# Side-chain substitutions in a nanobody against an IstB-like protein

The target was an IstB-like ATP-binding protein domain-containing protein from Bacillaceae, possibly just one domain of it. Its binding site was a mostly helical surface, with hydrophobic side chains flanked by polar ones and a short loop.

Target sequence: MDQQTQLIQLCKDLRLPSIRKMVQDTSNFNHPNQAYEVLLQVLKQEKADRFIRAKQNRIRAANFPQKKLLDELVEEALPE

The binder was a 112-residue nanobody (VHH) that began as: EVQLVESGGGLVQAGGSLRLSCVASGITFSDKPIAWYRQPPGNERDWVATIFFGDTYYADSVKGRFTVSRDNAKNTLYLQMNSLEPEDTATYYCWDLFTGIWGQGTLVTVSS

Predicted starting complex, target first:
Amino acid sequence: MDQQTQLIQLCKDLRLPSIRKMVQDTSNFNHPNQAYEVLLQVLKQEKADRFIRAKQNRIRAANFPQKKLLDELVEEALPE
Amino acid sequence: EVQLVESGGGLVQAGGSLRLSCVASGITFSDKPIAWYRQPPGNERDWVATIFFGDTYYADSVKGRFTVSRDNAKNTLYLQMNSLEPEDTATYYCWDLFTGIWGQGTLVTVSS
């Protein structure tokens, strides 16, 4: 039963503080265990995708701006 | 009140394609995390795919064959299923991550 702990660590690794705050408060979800299982799948795939993009960016080189972060999109979409 | 209604299920031959729909009321799908799940006969439900704020994520068993898309004007999430196999036979559900609401499901049967 450490899904929340795994998610918090993934959010730290991925620098997603808004998602981390959302996950820390279980009252954000009517069914937190199931929501956490989906979020684990999503963030594990995001971590793998970022690794691939970082390798490609090093090959291309240069100072390119980063695109908008996933965490910024979650913050915009948080419920009232 | 939030409701999700799946449709588009049916009988299809192996190798075929089918598109499922999930229509929402009481919630706007735009940029909300919605998942597709499936429950094979006599088994537990399995995660299939999620749309999460404009990005899509898939279980390994369906990668390259299934595609999630969204039509915000119709408040509808789609699951395009290609290269169907008998193991894809299941009742397919959409599920809203925040509310925890399930749809009633739509049955997909893939025959060889």
């Amino acid at each position: 039963m450490d899904q929340q702990t795994q998610l918090i660590q993934l959010c730290k690794d991925l620098r997603l503080p808004s998602i981390r705050k959302m996950v820390q408060d279980t009252s954000n979800f009517n069914h937190p265990n199931q929501a956490y299982e989906v979020l684990l799948q999503v963030l594990k795939q995001e971590k793998a995708d970022r690794f691939i993009r970082a390798k490609q960016n090093r090959i291309r080189a240069a100072n390119f701006p980063q695109k908008k972060l996933l965490d910024e999109l979650v913050e915009e979409a948080l419920p009232e | 009140e939030v409701q999700l209604v799946e449709s588009g299920g049916g009988l299809v031959q192996a190798g075929g394609s089918l598109r499922l729909s999930c229509v929402a009321s009481g919630i706007t799908f735009s940029d909300k995390p919605i998942a597709w799940y499936r429950q094979p006969p006599g088994n537990e439900r399995d995660w299939v795919a999620t749309i999460f704020f404009g990005d899509t994520y898939y279980a390994d068993s369906v990668k390259g064959r299934f595609t999630v898309s969204r039509d915000n004007a119709k408040n509808t999430l789609y699951l395009q299923m290609n290269s169907l196999e008998p193991e894809d036979t299941a009742t397919y559900y959409c599920w809203d991550l925040f509310t925890g609401i399930w749809g009633q499901g739509t049955l997909v049967t893939v025959s060889s």

Residues are numbered sequentially along each chain, not by an antibody scheme. Every structure and outcome here was predicted by computer, and nothing was measured in a laboratory.

In the starting model, binder F52, F53 and Y57, in the second complementarity-determining region (CDR2), reached target residues including L39, V42, E46 and V74. The binder's CDR3 lay against target F29, N30, A35 and V38, while its framework touched target V38 and Q41. Each candidate was made from, and compared with, the best design so far, called the baseline.

1. With Y57→F and Y58→W swapped in, the nanobody ended up a weaker predicted binder. Binder Y57 had rested on target V42, Q45 and E46 and hydrogen-bonded to E46, while the backbone of binder Y58 bonded to target Q45. The candidate could not be placed reliably on the target. Losing the Y57 hydroxyl was a plausible cause, but the bulkier tryptophan could also have contributed.

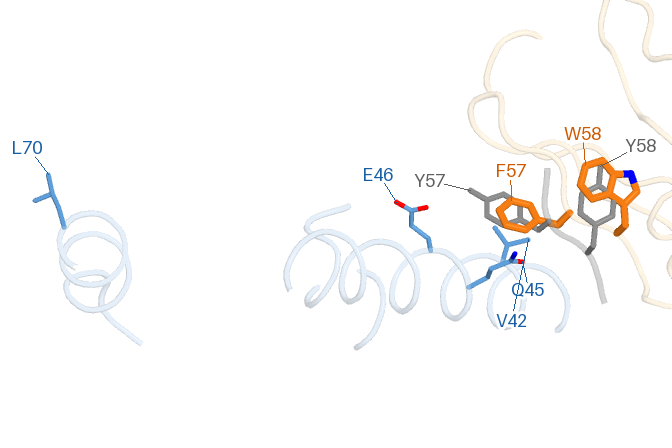
Binder Y57→F and Y58→W near target V42, Q45 and E46, with old side chains gray, new ones orange and target residues blue. Throughout, dashed lines are the polar contacts of just the one model drawn; the text follows the consensus of the predictions, so the two can differ.

2. Carrying F52→P and F98→V, the binder formed a modelled interaction that roughly matched the baseline's. Of four target partners, binder position 52 kept only I19. Binder V98 lost target M22 but retained target F29 and the backbone hydrogen bond to N30. The nanobody shifted, bringing its F53 onto target S18 and I19, which may have offset the losses. Neither substitution was kept.

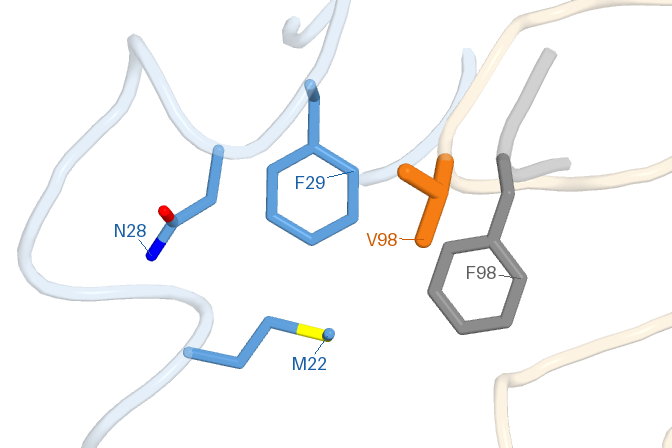
Binder F98→V beside target M22, N28 and F29.

3. Of the baseline and the Y57→M candidate, the better predicted binder was the baseline. Methionine is flexible and hydrophobic, lacking both tyrosine's flat ring and a hydroxyl to donate a hydrogen bond to target E46. Either loss might have mattered, although no dependable model of the complex emerged to show which.

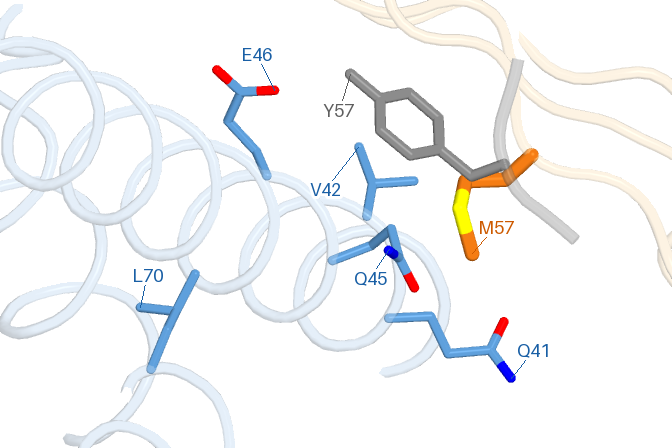
Binder Y57→M with target Q41, V42, Q45 and E46.

4. The computed binding outcome for F52→A with F53→G, relative to the baseline, was a loss. The two binder rings had together covered target I19, L39, V42, L70 and V74, and the candidate's position was uncertain without them. Removing so much hydrophobic surface probably hurt, though the two substitutions could not be judged separately.

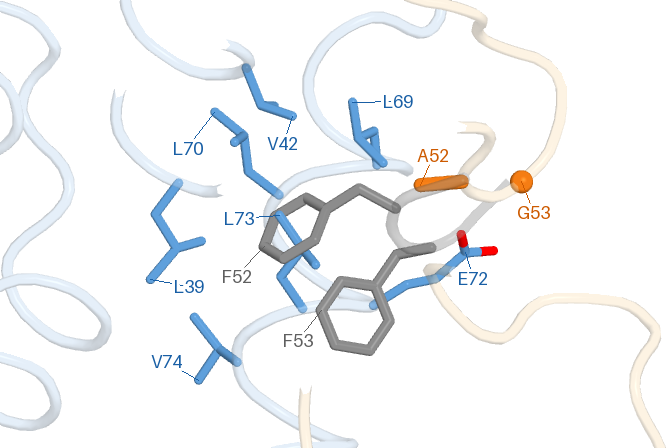
Binder F52→A and F53→G among target L39, V42, L70 and V74.

5. In predicted binding, the L97→E candidate was impaired. Binder L97 in CDR3 had nestled among target F29, A35, V38 and L39, all nonpolar. The new contacts could not be established, but a glutamate there would presumably have had to shed water without finding a partner for its charge.

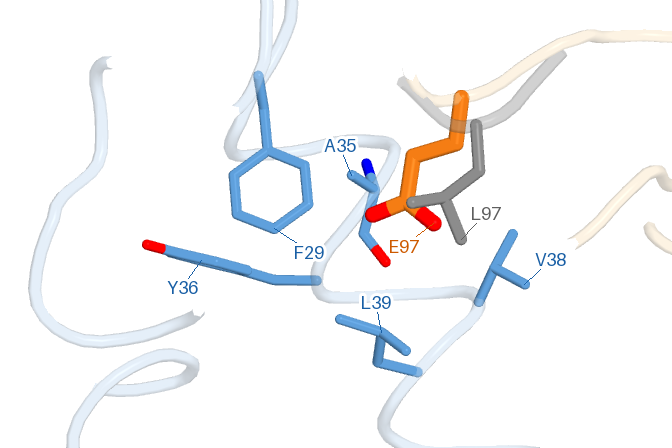
Binder L97→E with target F29, A35, V38 and L39.

6. In the Y57→D candidate, the modelled hold on the target was weaker than in the baseline. Aspartate replaced a ring spanning target V42, Q45 and E46 with a short, negatively charged side chain. Repulsion from target E46 and lost packing were reasonable explanations, though no trustworthy bound structure was available to check them.

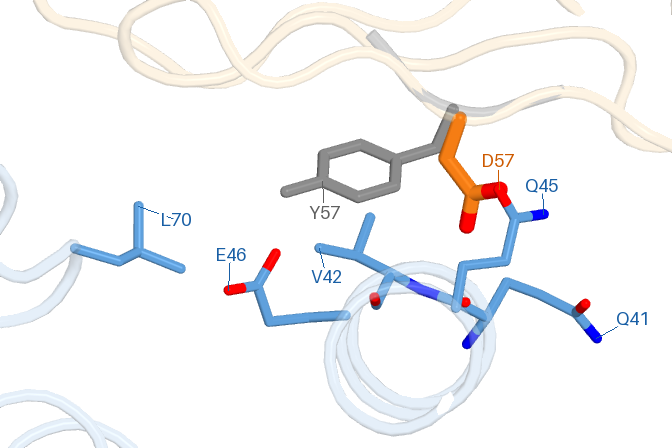
Binder Y57→D near target V42, Q45 and E46.

7. With G100→V swapped in, the nanobody came out weaker in predicted binding. Binder G100 in CDR3 had only grazed target H31, and the candidate had no well-defined placement, so the contacts did not explain the result. A branched, nonpolar side chain may have suited this polar edge poorly.

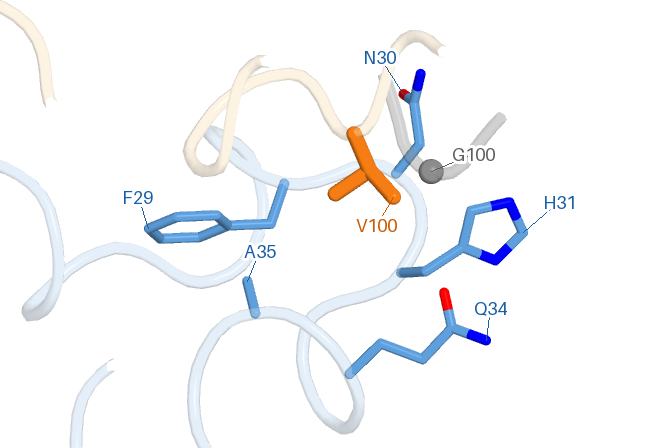
Binder G100→V beside target N30, H31 and Q34.

8. Carrying F52→L, the binder formed a predicted interaction far stronger than the baseline's. Binder L52 kept target I19 and L39 while giving up V42 and V74. Elsewhere, binder P33 reached target M22 and binder W47 gained target V42 and Q45, as binder Y37 and T50 lost contacts. Leucine, smaller but still hydrophobic, may have let the nanobody seat itself better. This candidate became the baseline.

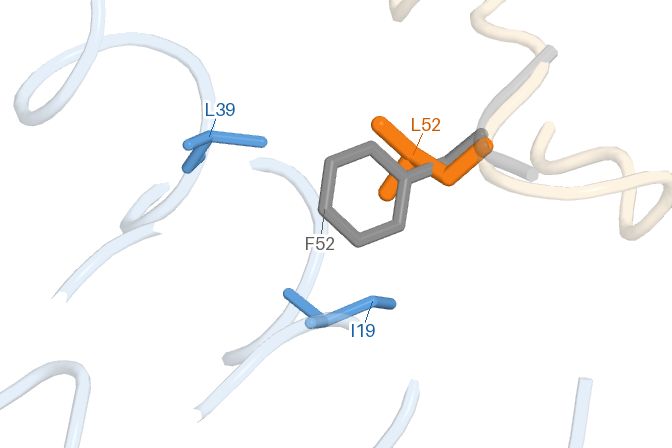
Binder F52→L with target I19 and L39.

9. Between the baseline and the D55→R candidate, the prediction favored the baseline. Binder D55 in CDR2 had made no lasting contact. The arginine formed a salt bridge with target E46 but also approached the positive charges of target R50 and R53, and binder L52 lost target L39. Repulsion and rearranged packing may have outweighed the new attraction.

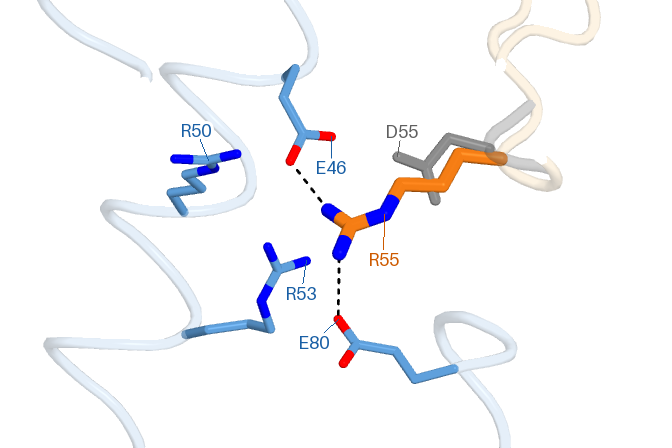
Binder D55→R near target E46, R50 and R53.

10. For F53→L with G100→D, the computed binding outcome was a large loss. In this baseline, binder F53 lay across target S18, I19 and M22, while binder G100 just brushed target H31. The candidate could not be positioned with confidence. Losing the broad aromatic face was one possible cause, but the pairing left the responsibility unresolved.

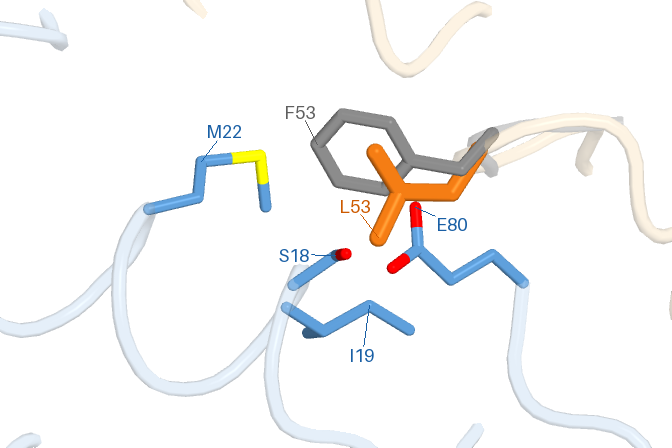
Binder F53→L beside target S18, I19 and M22.

11. As modelled, binding of the Y57→R candidate was severely impaired. Binder Y57 had leaned on target V42 and E46. Arginine could in principle have paired with that glutamate, yet no reliable complex was predicted. This suggested that a complementary charge could not replace the fit of the tyrosine.

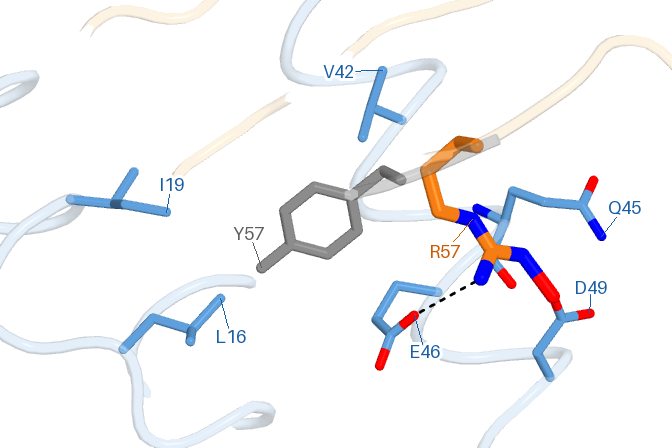
Binder Y57→R with target V42, Q45, E46 and D49.

12. In the candidate with D55→R and F98→M, the predicted bond with the target was stronger than in the baseline. Binder R55 again bridged to target E46, now with only target R50 as a nearby like charge, and binder Y57 regained its hydrogen bond to that glutamate. Binder M98 kept the ring's target partners, M22, N28 and F29, and the backbone bond to N30. Since D55→R alone had lost ground, methionine made the difference in this background, perhaps through its flexibility. Both substitutions were carried forward.

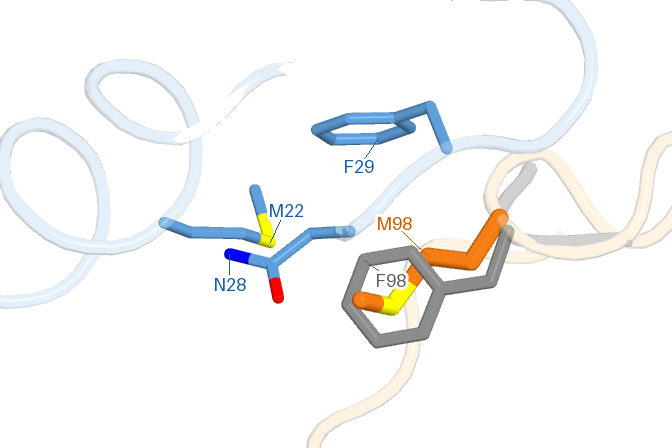
Binder F98→M against target M22, N28 and F29.

13. Swapping in P33→K gave a weaker predicted binder. This CDR1 position touched target M22 both before and after, and the candidate even added contacts, including a salt bridge from binder K63 to target D49. The contacts therefore did not account for the decline. Proline's compact, rigid ring may have helped shape the loop.

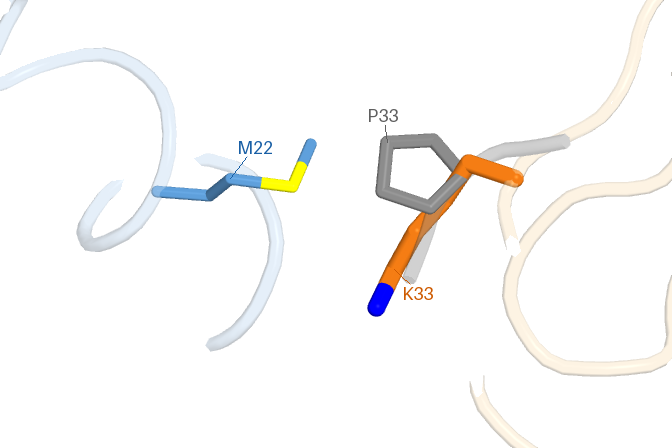
Binder P33→K next to target M22.

14. Carrying Y57→F and M98→Y, the binder formed a weaker modelled interaction than the baseline did. Binder F57 touched target I19, V42, L43 and E46 but had no hydroxyl to bond with E46. Binder Y98 kept methionine's partners, while neighboring T99 lost its backbone hydrogen bond to target N30. Either missing bond could have contributed, and the new hydrophobic contacts apparently did not compensate.

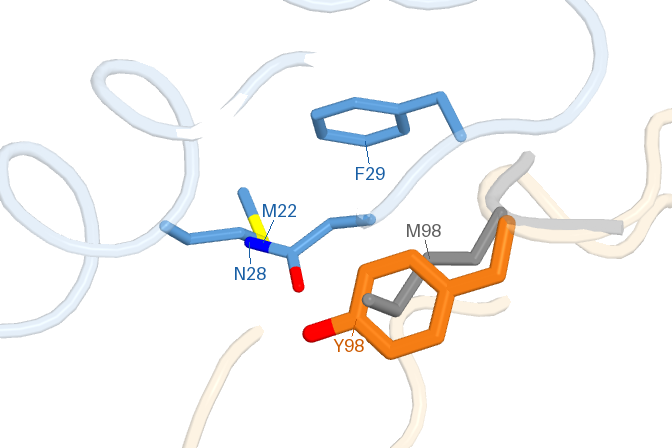
Binder M98→Y with target M22, N28 and F29.

15. Of the baseline and the candidate with K32→R and G100→D, the better predicted binder was the candidate. Binder D100 pressed against target H31 and hydrogen-bonded to it, a natural pairing for carboxylate and histidine. Binder position 32 made no steady contact in either form, though adjacent P33 gained target L39. The new bond was a plausible contributor, but neither substitution was tested alone. Both entered the baseline.

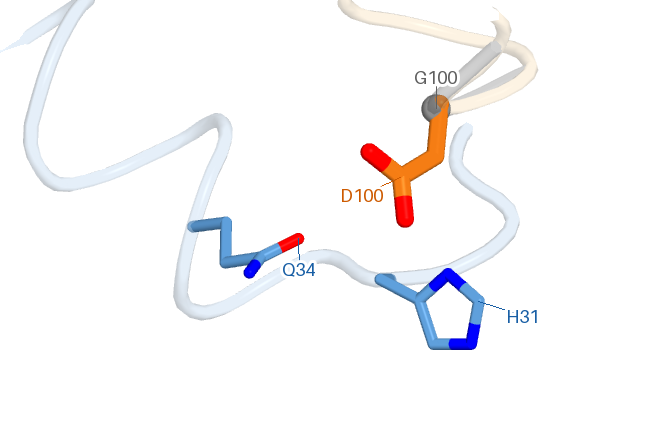
Binder G100→D near target H31 and Q34.

16. The predicted binding outcome for P33→Y with Y57→L was a large loss against the baseline. Binder position 33 traded target M22 and L39 for V38 and V42. Binder L57 kept only target V42, losing Q45 and E46, and the backbone bond from binder Y58 to target Q45 also disappeared. Added bulk at one position and lost polar anchoring at the other may both have disturbed the fit.

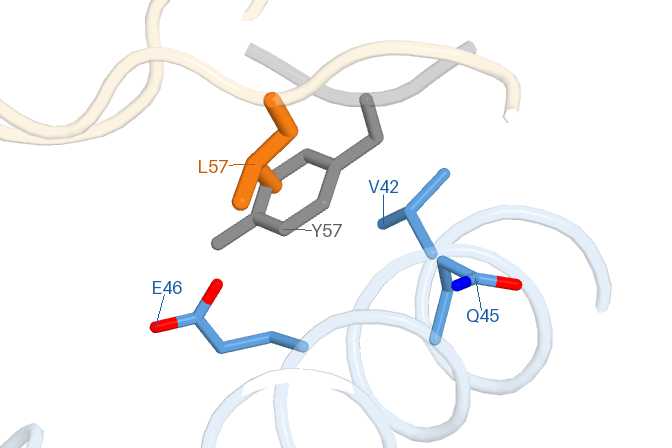
Binder Y57→L beside target V42, Q45 and E46.

17. In computed binding, the candidate with F53→I and M98→F was greatly impaired. Binder I53 still met target S18 and I19 but no longer M22, and binder P33 lost target L39. Binder F98 had the same partners as methionine. Thinner coverage of the hydrophobic patch was a likely factor, although undoing F98→M could also have been costly.

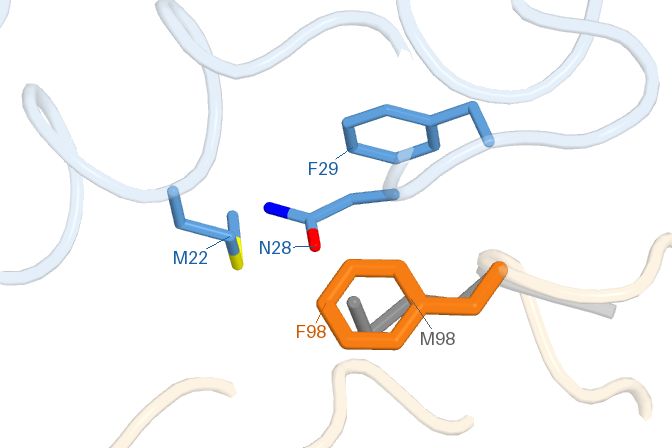
Binder M98→F near target M22, N28 and F29.

18. With F29→I and D31→N in the binder's CDR1, the bond with the target was predicted to be about as strong as in the baseline. Neither position touched the target consistently, before or after, which probably explained the indifference. The baseline was retained.

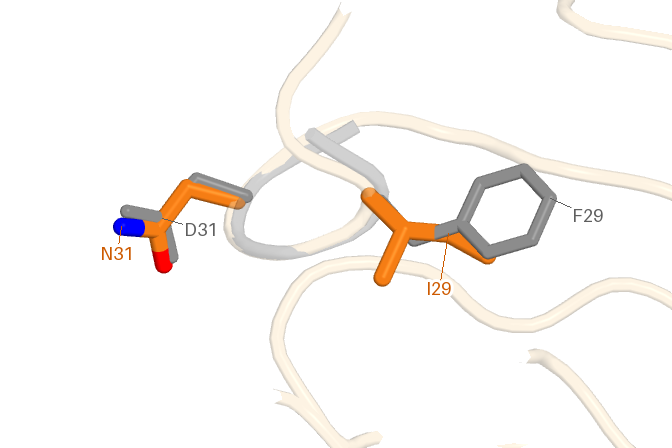
Binder F29→I and D31→N, with no target residue close enough to draw.

The best design overall was candidate 15, which carried K32→R, F52→L, D55→R, F98→M and G100→D. It had a confidently modelled interface and was predicted to bind far better than the starting nanobody.

Final sequence: EVQLVESGGGLVQAGGSLRLSCVASGITFSDRPIAWYRQPPGNERDWVATILFGRTYYADSVKGRFTVSRDNAKNTLYLQMNSLEPEDTATYYCWDLMTDIWGQGTLVTVSS

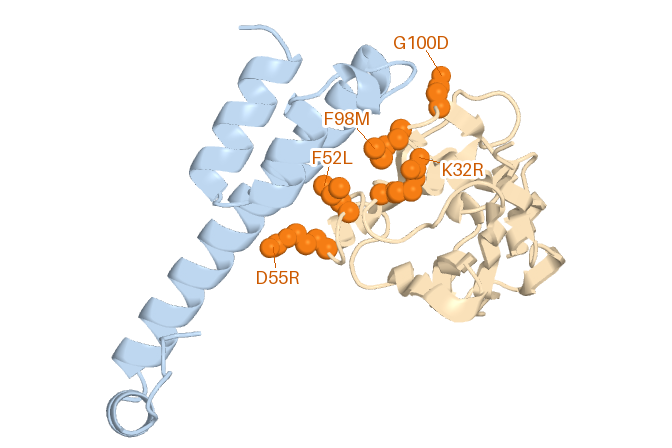
The whole final complex, with the target pale blue, the binder pale orange and side chains that differ from the start as orange spheres.

Against this target, the predictions favored a well-fitted hydrophobic center. That meant leucine at binder 52 against target I19 and L39, phenylalanine at binder 53 over target S18, I19 and M22, and leucine at binder 97 on target A35, V38 and L39. Proline was preferred to lysine at binder 33. With binder R55 present, methionine at 98 was preferred to phenylalanine against target M22, N28 and F29.

Around that center, the predictions favored specific polar contacts. Binder Y57 combined packing on target V42 with a hydrogen bond to E46, and every candidate that replaced it fared worse. The best design also kept backbone hydrogen bonds from binder 58 to target Q45 and from binder 98 and 99 to target N30. Its D100 paired with target H31 and its R55 with target E46, though each was adopted only alongside another substitution.

The predictions disfavored a negative charge at binder 97, valine at binder 100, and stripping down binder 52 and 53 together. They also gave reason not to count on a new salt bridge alone, particularly with target R50 and R53 close by.